# Designing a minibinder for a Pyrobaculum nucleotidyltransferase domain protein

The target is a nucleotidyltransferase domain-containing protein from an unclassified Pyrobaculum.

Target sequence, possibly a single domain of the protein: MYVERGLRWREVLERWRLYVERLCRRARELLGEVRVVVFGSVARGDWSADSDIDVLVISPNAPEDPWERAKVAAALREAAGEAAALLELHIVRPEQYLGWYKRFIDAEVEVC

Starting binder sequence: MFSPRELFFIFLKGPKEDREFALDSIDDEDLAEKVEERIEYYIEENPDTRRSRKLRSILRRIRRRRRQ

Predicted starting complex, target first:
Amino acid sequence: MYVERGLRWREVLERWRLYVERLCRRARELLGEVRVVVFGSVARGDWSADSDIDVLVISPNAPEDPWERAKVAAALREAAGEAAALLELHIVRPEQYLGWYKRFIDAEVEVC
Amino acid sequence: MFSPRELFFIFLKGPKEDREFALDSIDDEDLAEKVEERIEYYIEENPDTRRSRKLRSILRRIRRRRRQ
Repeated sequence: MYVERGLRWREVLERWRLYVERLCRRARELLGEVRVVVFGSVARGDWSADSDIDVLVISPNAPEDPWERAKVAAALREAAGEAAALLELHIVRPEQYLGWYKRFIDAEVEVC
Repeated sequence: MFSPRELFFIFLKGPKEDREFALDSIDDEDLAEKVEERIEYYIEENPDTRRSRKLRSILRRIRRRRRQ
């Protein structure tokens, strides 16, 4: 009965790269020049069924305007499909990546 | 003394006891404003996630302390 209602989170996490690759293509459409990097437990390989997928979307074209950035975030989450609920998005310009994230990330997987 | 980015990461990914210590460590207006800015930025991108709801609670606590 409940099997037909969707994938288990563990199965989604096992295939996380598939969903983030879809997100990558959409990010290129929306922002042009972009890097998409996964960090956190997924990047380290020590995730559990309760884990989020931490995704950095780094682009010089990331919007400064909160409303425009929220629209990008919504579109990327939609493109990720079944993984949407597990995404924690970090849409930043390169200087924000360097100043806010880089020093605190112990493992990274560059998807695109 | 924690930087704004250190505080943000503690609030984002740290355990509860570290988050409580970090909250108590915010001792000036400029530090509070910079941490709030990063939290707000994150919430705008993740309006309905578990982590975002936690960060909203932290944001309210930071703001309350500033008024006292």

All structures here are computer predictions, and every outcome is calculated from the modelled interface rather than measured.

## 1. What does tyrosine do at position 13?

K13Y replaces a lysine in the binder's first helix that forms a salt bridge with target D54. The variant ranks far worse than the starting design. It cannot be placed reliably on the target, so the loss of the charge pair is only a possible explanation.

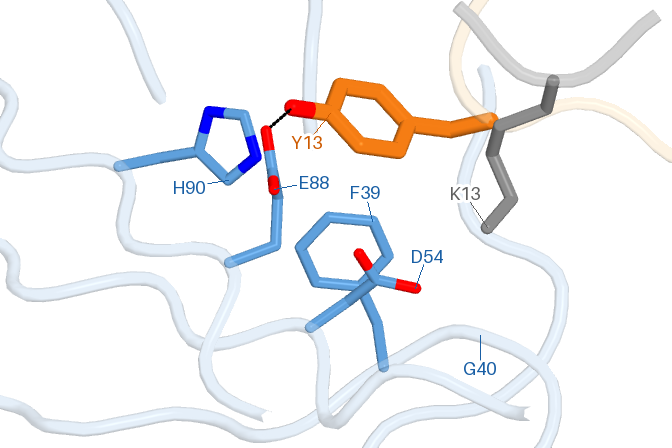
K13Y near target F39, D54 and H90, with the old side chain gray, the new one orange and target residues blue. Here and below, any dashes link polar atoms that lie close in one sampled model; the text counts only contacts that most of the models share.

## 2. How does serine compare with tyrosine at 41?

Y41S changes a helix 3 residue that rests against target R69, Q96 and W100 and hydrogen bonds to Q96 and the I91 backbone. The swap is predicted to be strongly deleterious. No dependable binding arrangement emerges, plausibly because serine is too short to span that surface.

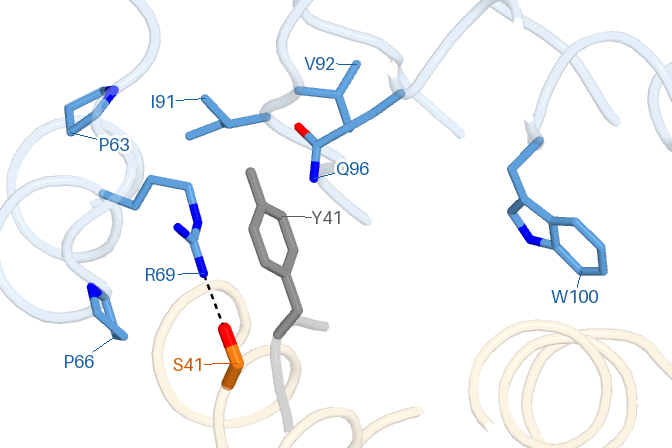
Y41S with target R69, I91, Q96 and W100.

## 3. What happens with leucine at 9?

F9L removes a ring in helix 1 that nestles against target Y101 and F104. This design comes out far behind in the prediction. Leucine keeps the F104 contact but loses Y101, suggesting that this aromatic patch needs a broad ring as well as hydrophobicity.

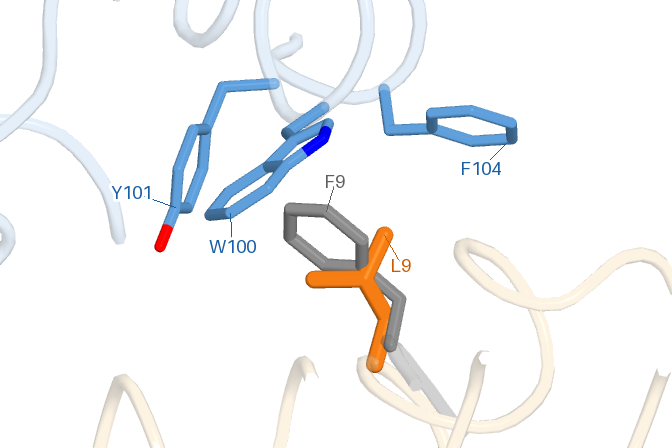
F9L beside target W100, Y101 and F104.

## 4. What does alanine change at 6?

E6A shortens a helix 1 glutamate that leans on target F104. It scores far below the starting design, and its placement is uncertain. Glutamate's carbon stem may help cover the target's ring in a way that a methyl group cannot.

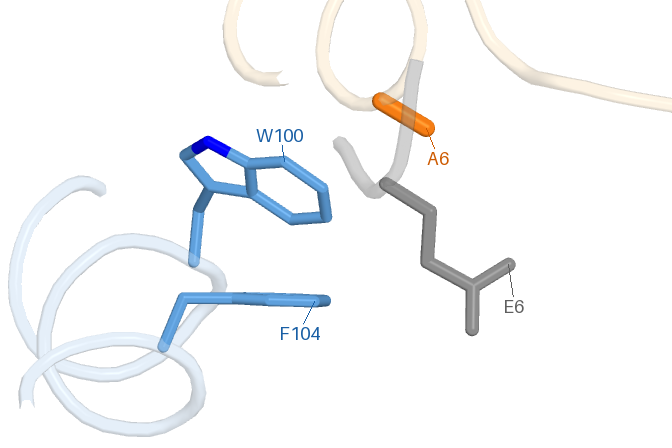
E6A with target W100 and F104.

## 5. How does a hydroxyl affect position 9?

F9Y adds a hydroxyl to the binder ring that meets target Y101 and F104. The swap is expected to hurt badly, and it yields no trustworthy model of the complex. Together with the leucine result, this hints at a snug site that suits a plain, nonpolar ring.

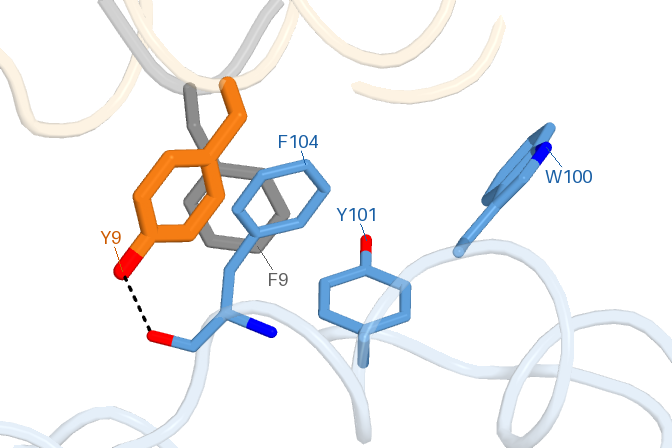
F9Y among target W100, Y101 and F104.

## 6. What does isoleucine do at 38?

R38I replaces a helix 3 arginine lying against target W100. The variant ranks worse. Isoleucine finds no lasting partner, while binder R5 loses its hydrogen bond to the target's G99 backbone and binder Y41 no longer rests on target Q96. A short, branched side chain probably lacks arginine's reach.

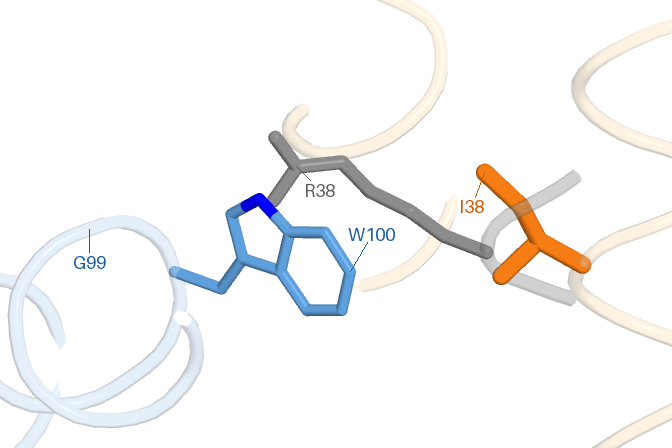
R38I near target G99 and W100.

## 7. How does glutamine compare with asparagine at 46?

N46Q lengthens a residue in the binder loop after helix 3. The asparagine touches target E88 and L89 and hydrogen bonds to R77 and the L89 backbone. Glutamine scores far below it and leaves the docking unresolved. The same amide, held one carbon farther out, likely misses those partners.

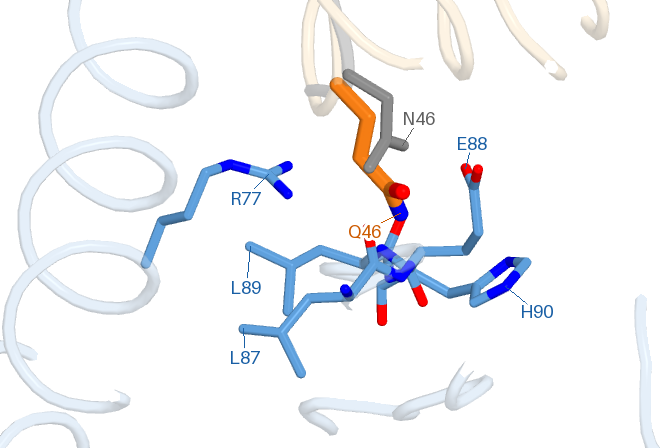
N46Q laid onto the earlier design's pose, with target R77, E88 and L89.

## 8. What happens with tyrosine at 50?

R50Y swaps a helix 4 arginine that only grazes target D50. The prediction puts it far behind. Tyrosine makes no consistent contact, and binder N46 and T49 lose their contacts with target E88, although binder R51 gains a salt bridge to it. Removing a positive charge beside this acidic loop may unsettle the neighbors.

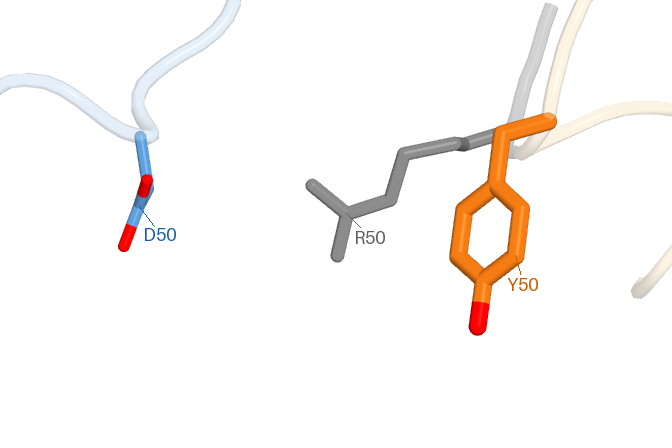
R50Y next to target D50.

## 9. What does phenylalanine bring to 12?

L12F enlarges a helix 1 residue that just brushes target H90. The swap is predicted to be highly deleterious, with no reliable placement of the binder. So faint an original contact does not explain the result, though crowding is possible.

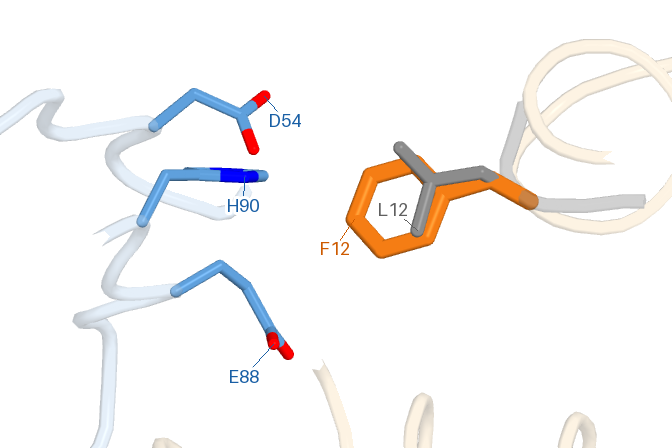
L12F laid onto the earlier design's pose, near target D54, E88 and H90.

## 10. How does arginine fare at 42?

Y42R replaces a helix 3 tyrosine that hydrogen bonds to target E88 and sits against H90. It ranks far worse, and the modelled complex is uncertain. Arginine could in principle pair with E88, but a flexible chain may be a poor substitute for a ring that holds its hydroxyl in position.

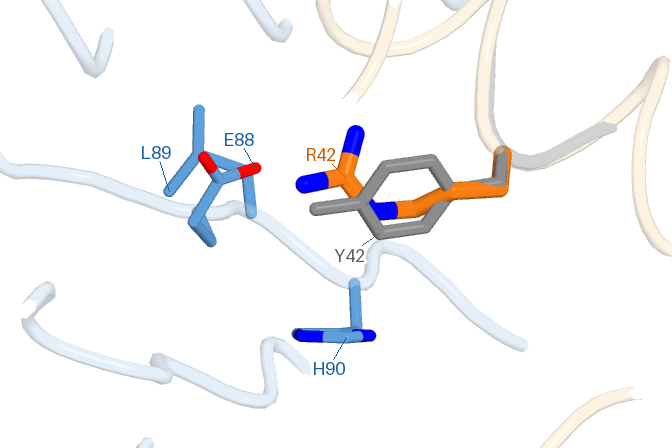
Y42R laid onto the earlier design's pose, with target E88, L89 and H90.

## 11. What does histidine do at 38?

R38H puts a small ring in place of the binder arginine that contacts target W100. It comes out far behind in the prediction, without a convincing docked structure. Like isoleucine, histidine is shorter than arginine, which may matter here, though the contacts cannot explain the larger drop.

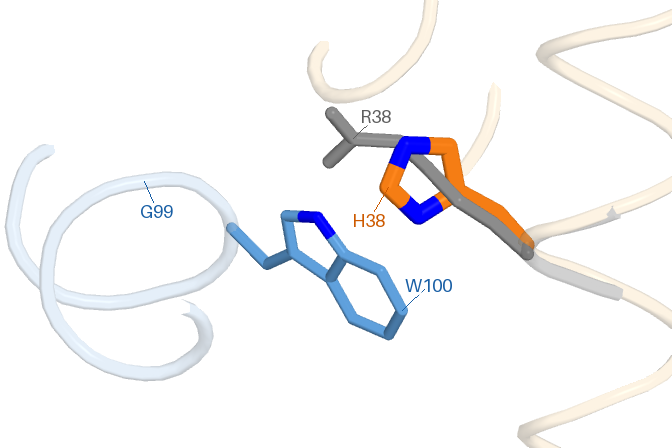
R38H laid onto the earlier design's pose, beside target G99 and W100.

## 12. How does leucine fare at 42?

Y42L exchanges the binder tyrosine touching target E88 and H90 for a purely hydrophobic side chain. This is expected to hurt greatly, and the binder's position cannot be pinned down. Leucine offers neither a flat ring for H90 nor a hydroxyl for E88, and either loss could contribute.

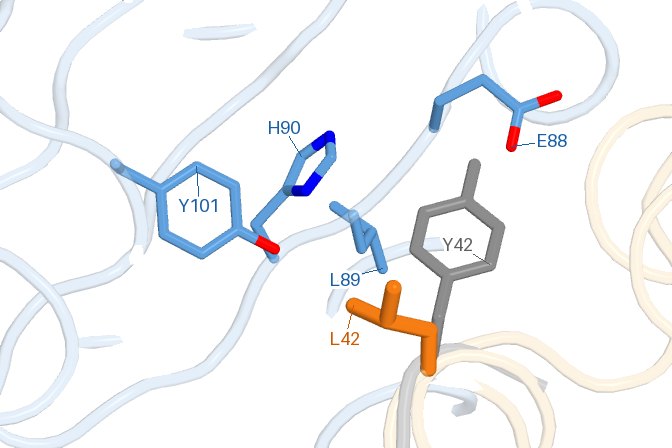
Y42L laid onto the earlier design's pose, with target E88, H90 and Y101.

## 13. What happens with leucine at 44?

E44L replaces a helix 3 glutamate that touches target P66 and forms a salt bridge with R69. The variant ranks better than the starting design and becomes the best design so far.

Leucine settles against target P66 and W67, whose rings probably suit a hydrophobic partner better than a charged one. Other contacts shift too: binder E6 and F9 gain target W100, and binder Y41 trades target R69 for P66. Binder R38 leaves W100, and binder R5 loses its bond to the target's G99 backbone. Some of the gain may come from this reseating.

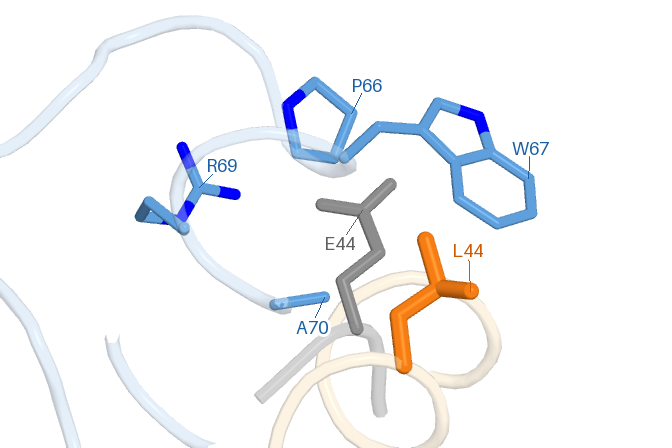
E44L with target P66, W67 and R69.

## 14. How does valine compare with leucine at 44?

L44V shortens the binder's new leucine, which contacts target P66 and W67. It scores below the best design so far, so leucine stays. Valine touches P66 and A70 but misses W67, and several contacts drift back, with binder E6 and F9 losing target W100. Reaching W67 appears to matter.

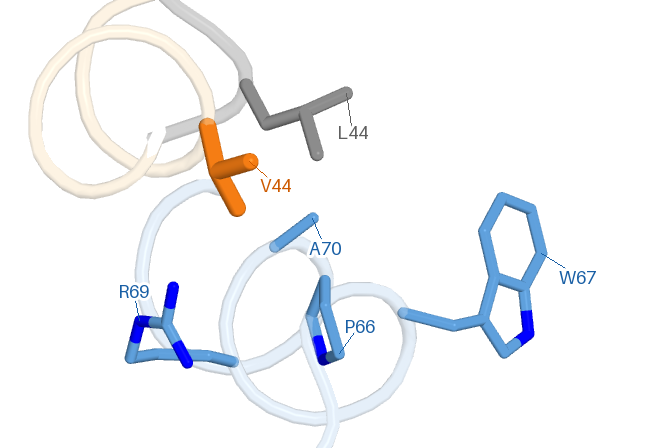
L44V beside target P66, W67 and A70.

## 15. What does arginine at 42 do alongside L44?

Y42R is now made in the design carrying L44, where the tyrosine still contacts target E88 and H90. It ranks far worse than the best design so far.

This time the contacts can be read. Arginine lies against target H90 and hydrogen bonds to H90, Y101 and the L89 backbone. However, it makes no bond to E88, and binder R51 also loses its backbone hydrogen bond to that residue. The new bonds apparently cannot replace tyrosine's fit with E88.

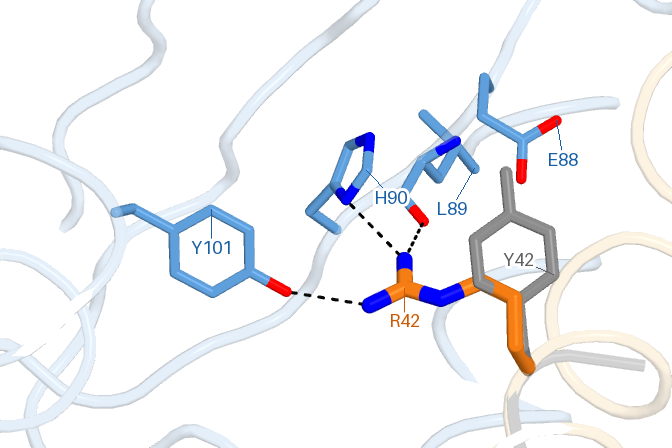
Y42R among target E88, L89, H90 and Y101.

## 16. What does tyrosine at 13 do alongside L44?

K13Y is also made in the design carrying L44, again removing the salt bridge to target D54. It comes out ahead in the prediction, and the binder with both L44 and Y13 becomes the best design so far.

Tyrosine fits among target F39, D54, H90 and F104 and hydrogen bonds to D54 and H90. It thus keeps a polar link to the aspartate while giving the surrounding rings a partner. The same swap ranked far worse in trial 1, where the only difference was glutamate at 44. Perhaps L44 seats the binder so that the ring can fit.

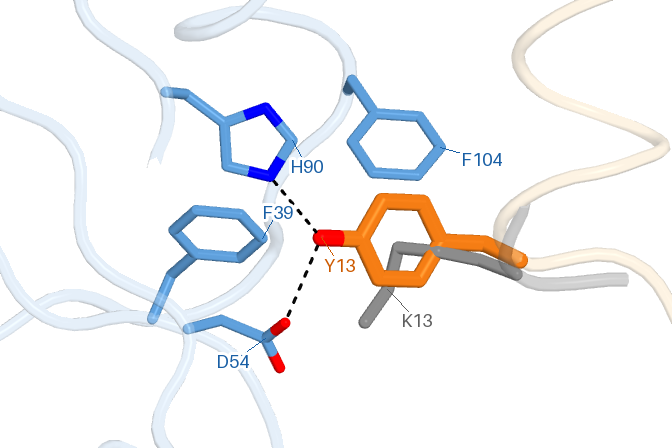
K13Y with target F39, D54, H90 and F104.

## 17. How does valine at 44 fare alongside Y13?

L44V now changes a binder that carries Y13 and whose leucine rests on target W67. It scores far below the best design so far. Valine only skims target P66 and A70, and binder Y13 no longer lies snugly against target D54 and F104. This supports the idea that position 44 helps set the fit at 13.

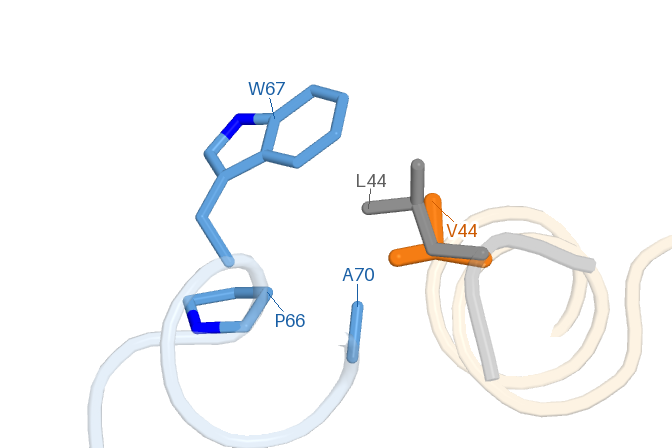
L44V near target P66, W67 and A70.

## 18. What does threonine change at 45?

E45T replaces a helix 3 glutamate that lies along target R69, forms a salt bridge with it and hydrogen bonds to target R77 through its own backbone. The swap is predicted to be roughly neutral and is not carried forward. Threonine keeps the backbone bond and touches target A73 and L89, which may offset the lost charge pair.

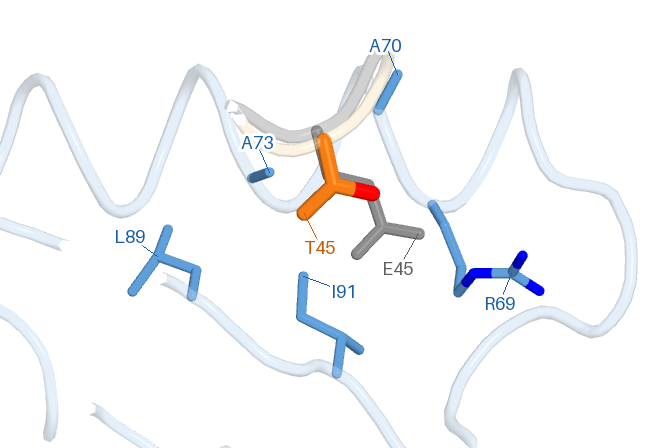
E45T with target R69, A73 and L89.

## 19. What happens with histidine at 46?

N46H replaces the binder's loop asparagine, still touching target E88 and bonded to R77 and the L89 backbone. The variant ranks far worse than the best design so far and has no credible placement. As with glutamine, a larger polar side chain seems unable to reproduce asparagine's bonding geometry.

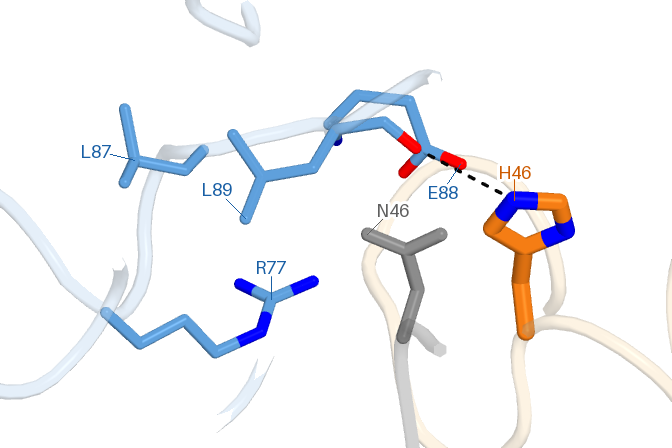
N46H laid onto the earlier design's pose, near target R77, E88 and L89.

## What this target wants from a binder

The best design overall carries E44L and K13Y. It ranks far better than the start, and its interface is predicted with confidence.

Final binder sequence: MFSPRELFFIFLYGPKEDREFALDSIDDEDLAEKVEERIEYYILENPDTRRSRKLRSILRRIRRRRRQ

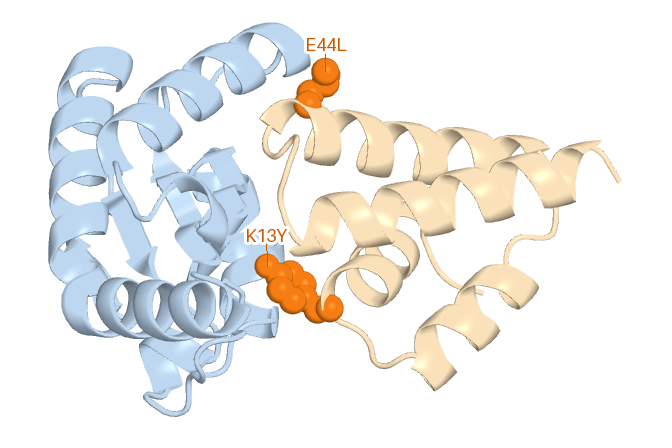
The final complex, with the target pale blue, the binder pale orange and the changed side chains as orange spheres.

The predictions favor rings against the target's aromatic surface. Binder F9 meets target W100, Y101 and F104, and neither leucine nor tyrosine substitutes for it. Binder Y13 links target F39 and F104 with D54 and H90, but is favored only with L44 present. Position 44 itself calls for a hydrophobic side chain long enough to reach target W67.

Around target R77 and the strand holding E88, L89 and H90, the predictions favor precise polar contacts: tyrosine at binder position 42 and asparagine at 46. Binder T49 also bonds to target E88, while binder R50 and R51 complement the target's acidic D50, D52 and D54. Position 45 is more forgiving, accepting glutamate or threonine.

The modelled results argue against shortening binder E6, R38, Y41 or L44, enlarging L12 or N46, and replacing R50 with tyrosine. Several of those swaps were tried only in the starting design, however, and position 13 shows that a predicted effect can reverse once another part of the interface changes.